Mutating a minibinder against the bacterial cAMP receptor protein

The starting design is a minibinder of 78 residues with three helices. Its second and third helices lie against a largely hydrophobic surface of the bacterial cAMP receptor protein, while the first makes little contact.

Target sequence: MAKALGDLARRFGTRSGDGVYVAHDLTQEELAQLVGASRETVNKALADFASRGWLRLEARAVVILDEERLARRSR

Starting binder: MSPAERREILREMRYYERRSRRALRRLRESGIDDDDTRNAKVILKLAIALLEYGRRNPKVMRRMLVLAMGLYEMVQSL

In silico complex, binder last:
């Protein structure tokens, strides 16, 4: 399971700097509309995951940080 | 993208959509109502939505798969 993210990044994503850069090309508001929730609700959840070091938020992209770190934290 | 690649991506999207919906259902059934659980539910809803969006939008289909997979795996790390 944990190694699956690294394999998928190699197959489907773009490596960039410190992680896997995903240019989804949507605004925060558009993401919220897809979920059916407020922008604040979606931003809170994403900010929580960012505070854990799992991702970094950018204008129309997400950087998925260090797959090994994510894999190691199954508790 | 080639038809073979597109078929593979769609297969993976369907797999992760099923996994994300299952995880979301489990959190809903748990009865737990703390910040971690609430945030996890939102992230799973986002993963599912991105997968649905990607199926309708071939230009970003691959990117939506990668993002949704990442979000799913992050939830599993909680």

Helix 2 covers target L31, V35, A45 and F49 and forms salt bridges with target K44 and R52. Helix 3 runs from target F12 and H24 to W54. All structures and binding effects described here are computed, and none is measured in a laboratory.

Each variant is built on the best design so far, the incumbent. Mutations are always in the binder, and residues belong to it unless introduced as the target's.

Problem: L46 rests on target L31 and V35, and L67 on target H24 and V62. Y16 grazes target A4, and R19 has no steady partner. What does Y16→F/R19→K/L46→V/L67→H do?

Solution: It greatly underperforms the starting design in silico. No reliable placement emerges, so contacts cannot explain the result, though a polar histidine may suit the leucine's site poorly.

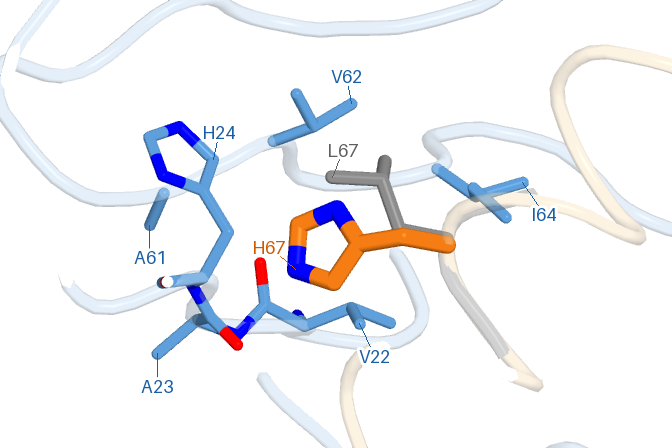
L67→H near target V22, H24 and V62, with the old side chain gray, the new one orange and target residues blue. Throughout, dashed lines are the polar contacts of just the one model drawn; some don't hold up in repeat predictions, and the text doesn't count them.

Problem: I43 touches target A45, L46 and F49, Y53 touches target L34, and R62 and V66 share target F12. How does I43→M/Y53→R/R62→A/V66→I fare?

Solution: This variant outperforms in silico and becomes the incumbent. M43 and A62 keep the old partners, R53 meets target L26, and I66 reaches target L5 and L8. Better hydrophobic packing may contribute, but no mutation is isolated.

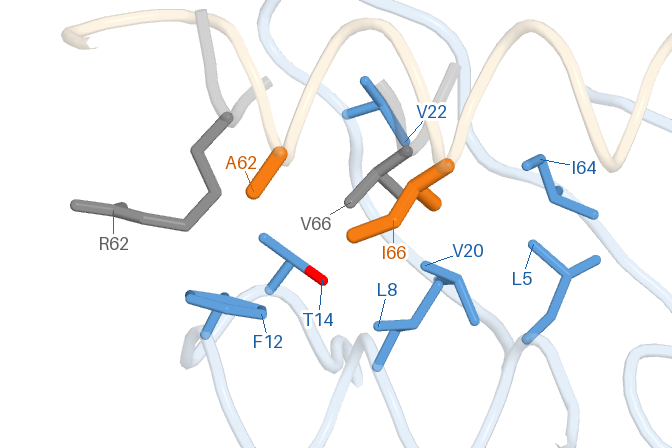
V66→I and R62→A beside target L5, L8 and F12.

Problem: M74 nestles among target F49, W54, L55, I64 and L70. M1, Y16 and L65 touch target F12, A2 and L8, respectively. What follows from M1→I/Y16→H/L65→F/M74→Q?

Solution: In silico, it underperforms by a wide margin. Q74 retains only target F49 and W54, and H16 loses contact, although F65 adds target L5. A polar amide probably fits the hydrophobic pocket poorly.

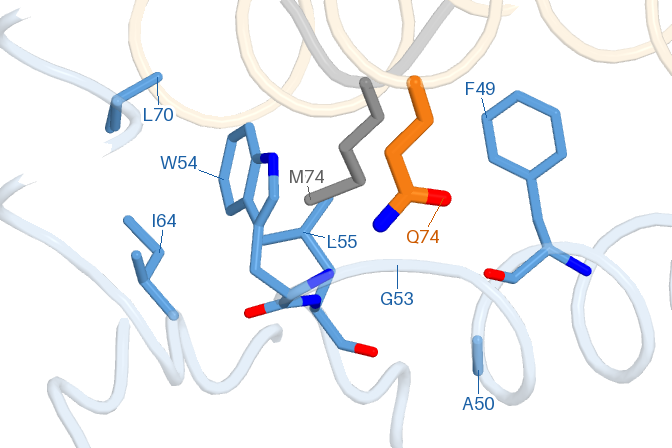
M74→Q among target F49, W54, L55, I64 and L70.

Problem: On helix 3, A62 touches target F12, R63 hydrogen-bonds to the backbone of target A23, and E73 lies against target L70 and R73. How does A62→V/R63→F/E73→Y compare?

Solution: It underperforms heavily in silico. V62 keeps its partner and Y73 meets target M1 and L70. F63 leans on target V22 but cannot supply the hydrogen bond, a plausible cost.

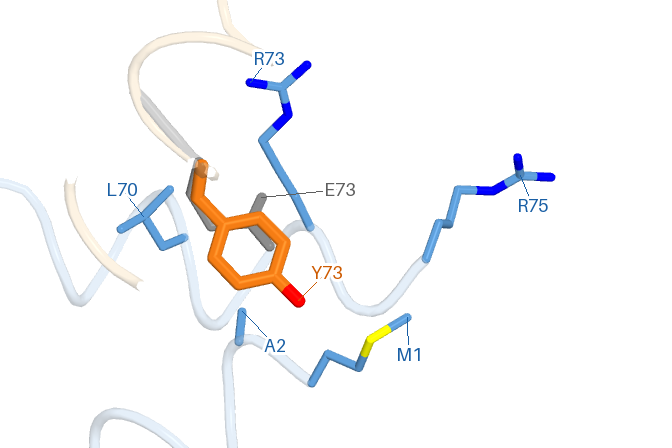
E73→Y near target M1, L70 and R73.

Problem: N39 sits on target A45, L46 spans target L31 and V35, and R63 bonds to target A23. What about N39→K/L46→V/R63→M?

Solution: The variant greatly underperforms in silico. K39 gains a salt bridge to target D48, but D35 loses its bridge, V46 loses target L31, and M63 lacks the backbone bond. The new charge pair apparently cannot compensate.

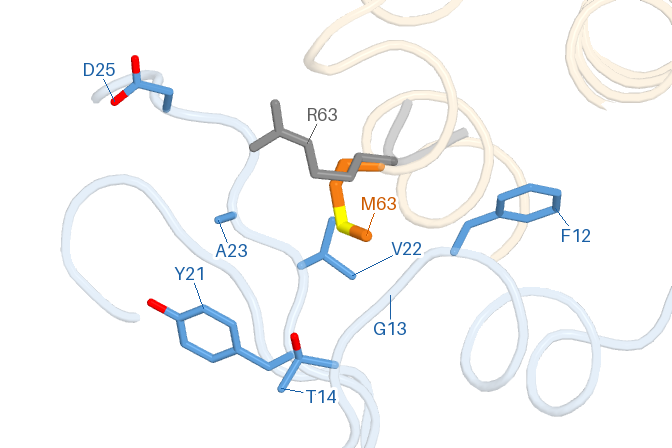
R63→M beside target G13, V22 and A23.

Problem: E12 grazes target M1 and A2, and D36 pairs with target R52 near the like-charged target D48. L46 and A49 cover target L31, V35 and L34. Where does E12→W/D36→R/L46→I/A49→G land?

Solution: It underperforms in silico. W12 finds no steady partner, R36 forfeits the salt bridge, I46 keeps only target V35, and G49 hardly reaches target L34. Helix 2 probably fits less snugly.

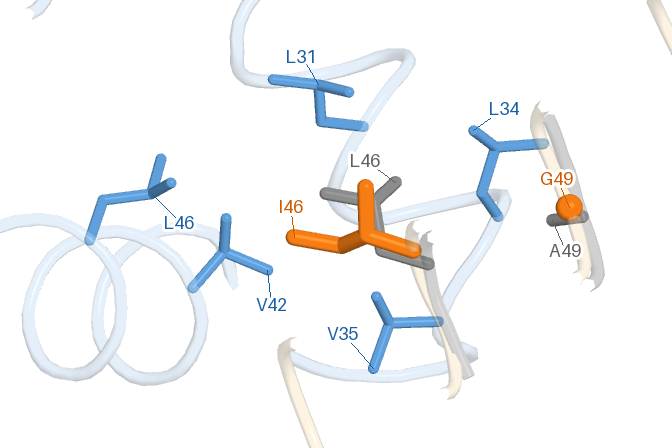
L46→I and A49→G facing target L31, L34 and V35.

Problem: V42 contacts target V42 and A45, M43 contacts target A45, L46 and F49, and I66 contacts target L5 and L8. What comes of V42→T/M43→I/I66→V?

Solution: It roughly ties in silico, and the incumbent stays. T42 adds target T41, I43 keeps the same partners, and V66 touches target L8 and A9. These modest changes in shape seem tolerated together.

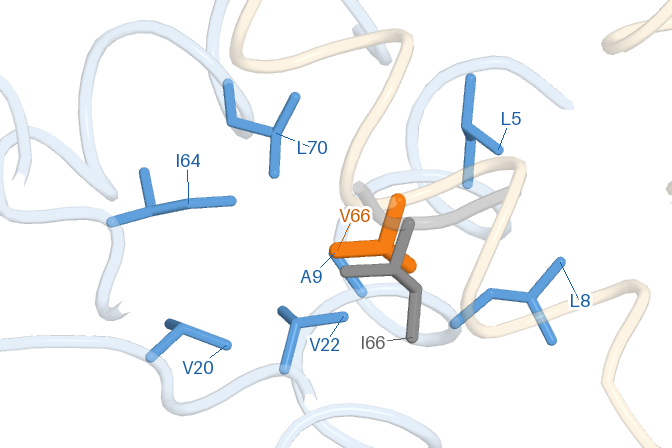
I66→V near target L5, L8 and A9.

Problem: E12 only brushes target M1 and A2, E73 rests on target L70 and R73, and S77 touches target W54. How does E12→Y/E73→F/S77→Q perform?

Solution: It outperforms in silico, and all three mutations carry forward. Y12 covers target M1, A4 and L8, and F73 contacts target L5, L70, A71 and S74. Q77 adds a hydrogen bond to the backbone of target L70. Aromatic rings likely suit these mostly nonpolar patches better than glutamates, though the bond may also help.

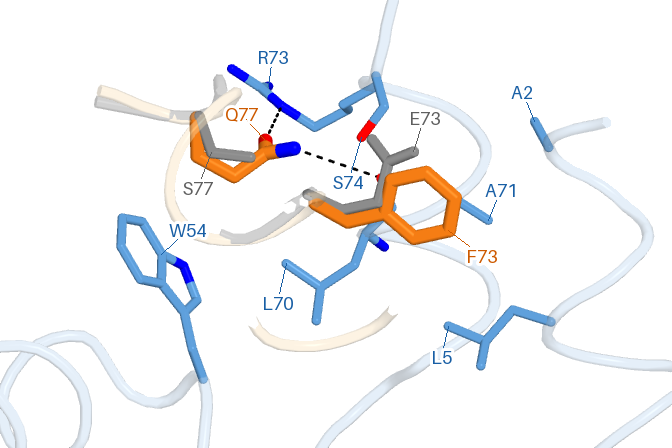
E73→F and S77→Q with target L5, W54, L70 and S74.

Problem: E8 forms a salt bridge with target R11, L71 skims target F49 and L55, and the terminal L78 covers target F49, R52 and W54. What happens with E8→G/L71→A/L78→A?

Solution: It underperforms severely in silico. G8 and A71 have no steady contacts, and A78 scarcely reaches the target. The lost bridge and hydrophobic cover are likely costs, and glycine may loosen helix 1.

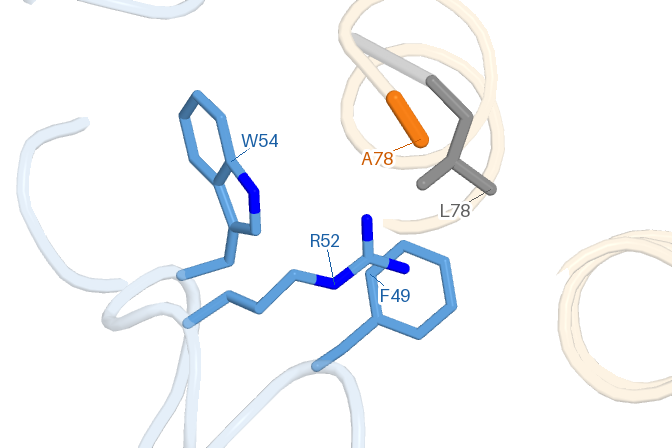
L78→A beside target F49, R52 and W54.

Problem: Y12 lies on target M1, A4 and L8, and M43 on target A45, L46 and F49. A49 meets target L34, and L65 target L8. What does Y12→L/M43→Y/A49→W/L65→F yield?

Solution: The incumbent far outperforms it in silico. Its placement is too uncertain to read contacts from, so crowding by the new rings is only a guess.

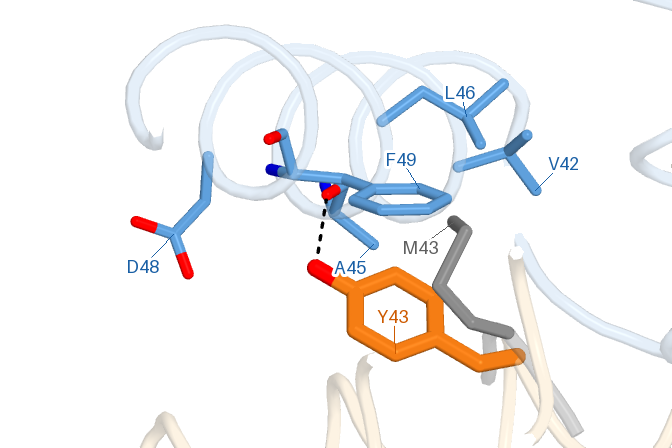
M43→Y near target A45, L46 and F49.

Problem: L46 touches target V35, and L67 target V22, H24 and V62. F73 lies by target L5 and L70, and M74 occupies the pocket by target W54. How does L46→A/L67→V/F73→L/M74→I do?

Solution: In silico it underperforms sharply. A46 shifts to target L31, V67 loses target H24, L73 makes only glancing contact, and I74 loses target I64. Hydrophobicity seems insufficient without matching size and reach.

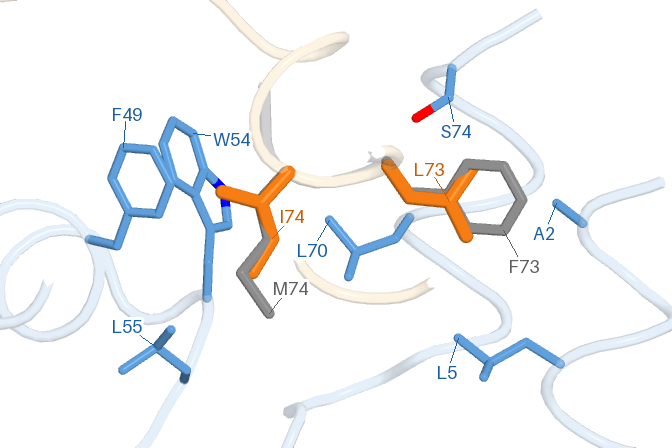
M74→I and F73→L among target L5, F49, W54 and L70.

Problem: M43 and L78 both help cover target F49, while M69 lies across target A4, L5 and L8. What is the effect of M43→T/M69→F/L78→Q?

Solution: This combination greatly underperforms in silico. T43 retains only target F49, Q78 makes only faint contacts, and F69 trades target L8 for target M1. Thinner hydrophobic cover around target F49 may be responsible.

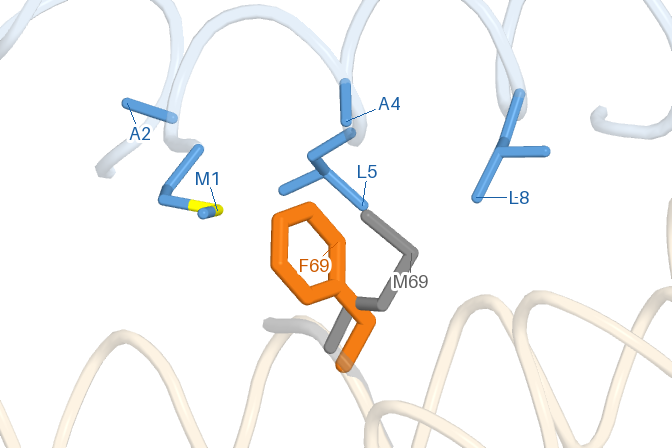
M69→F beside target M1, A4, L5 and L8.

Problem: I9 and A62 both touch target F12, and R63 bonds to the backbone of target A23. How does I9→V/A62→E/R63→W turn out?

Solution: It underperforms in silico. V9 and E62 still touch target F12, while W63 exchanges the hydrogen bond for contact with target V22. As with phenylalanine and methionine here, packing seems a poor substitute.

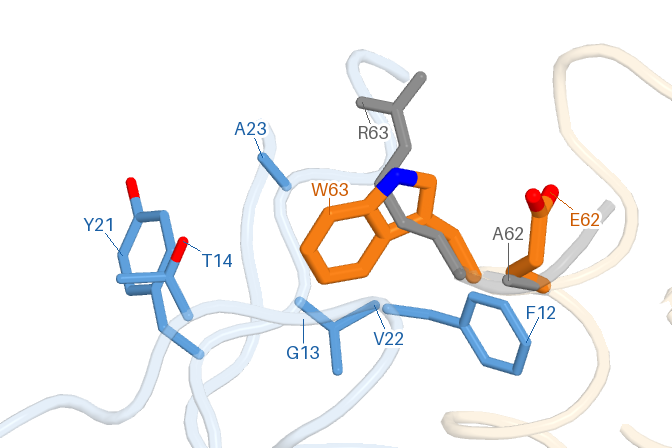
R63→W and A62→E near target F12, V22 and A23.

Problem: Y12, I66 and F73 line a nonpolar stretch that includes target M1, L5, L8 and F12, and R19 grazes target R75. What results from Y12→R/R19→A/I66→V/F73→R?

Solution: The incumbent outperforms it in silico. R12 hardly engages, A19 has no partner, V66 moves to target A9 and V22, and R73 forms a salt bridge with target E67. That bridge probably cannot repay the lost aromatic packing.

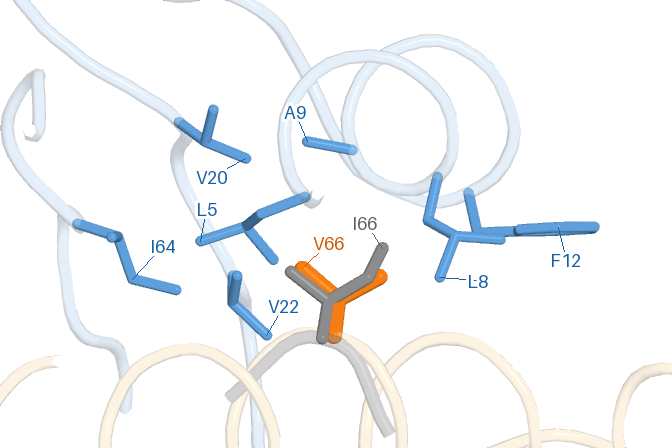
I66→V among target L8, A9, F12 and V22.

Problem: E5 and I9 rest on target F12, K45 on target V35, and L65 on target L8. Where does E5→L/I9→L/K45→A/L65→F stand?

Solution: It underperforms in silico. L5 and F65 keep their partners, but L9 and A45 nearly lose contact, and E8 loses its salt bridge. Lysine's long carbon chain may offer packing that alanine cannot.

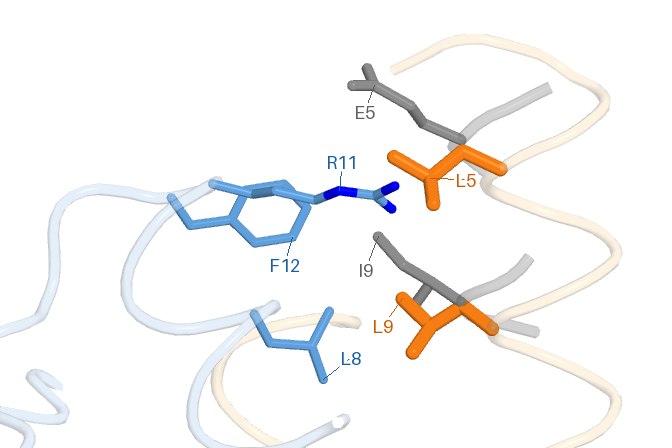
E5→L and I9→L beside target L8, R11 and F12.

Problem: E8 pairs with target R11, N39 hydrogen-bonds to target D48, R53 brushes target L26, and M69 covers target A4, L5 and L8. What does E8→R/N39→Y/R53→L/M69→Q bring?

Solution: In silico, the variant underperforms. R8 pairs with target D7 instead, Y39 packs without the hydrogen bond, and L53 has no steady partner. Q69 bonds to the backbone of target L5 but leaves target A4 and L8. The new interactions seem worth less than the old.

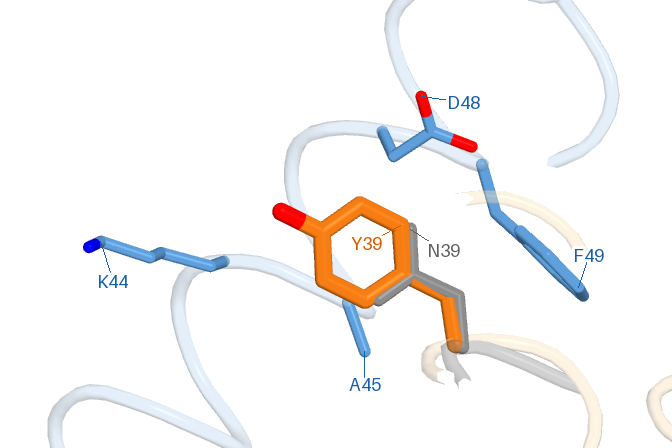
N39→Y near target K44, A45 and D48.

Problem: A40 has no steady partner, G70 skims target L5 and I64, and F73 contacts target L5, L70, A71 and S74. How does A40→G/G70→A/F73→Y compare?

Solution: The two designs are about level in silico, so the incumbent remains. A70 meets target I64, and Y73 bonds to the backbone of target A2 but packs less widely. Q77 loses its hydrogen bond. Gains and losses may cancel.

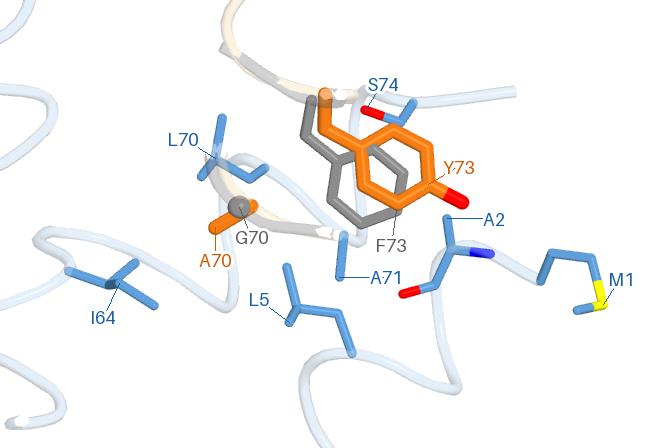
F73→Y and G70→A with target A2, I64 and S74.

The best design overall carries E12→Y/I43→M/Y53→R/R62→A/V66→I/E73→F/S77→Q. It outperforms the start in silico, and its interface is confidently predicted.

Final binder: MSPAERREILRYMRYYERRSRRALRRLRESGIDDDDTRNAKVMLKLAIALLERGRRNPKVMARMLILAMGLYFMVQQL

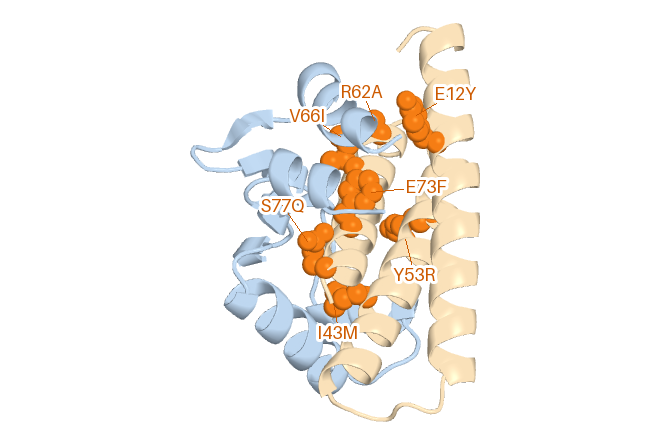
The final complex, with the target pale blue, the binder pale orange and side chains that differ from the start as orange spheres.

Because the mutations come in groups, the preferences at each position are inferences. The predictions favor broad hydrophobic coverage: a long, flexible M74 in the pocket by target W54, methionine or isoleucine at 43 and leucine at 78 around target F49, and leucines at 46 and 67. Near the target's first helix they favor aromatics, with tyrosine at 12 and phenylalanine, or perhaps tyrosine, at 73, alongside nonpolar residues at 66 and 69.

Around this core, they favor hydrogen bonds from R63, N39 and Q77, and acidic residues at 8, 35 and 36 facing target R11, K44 and R52. They disfavor shrinking the core side chains or making them polar, loading helix 2 with large rings, and giving up the backbone bond of R63 for extra packing.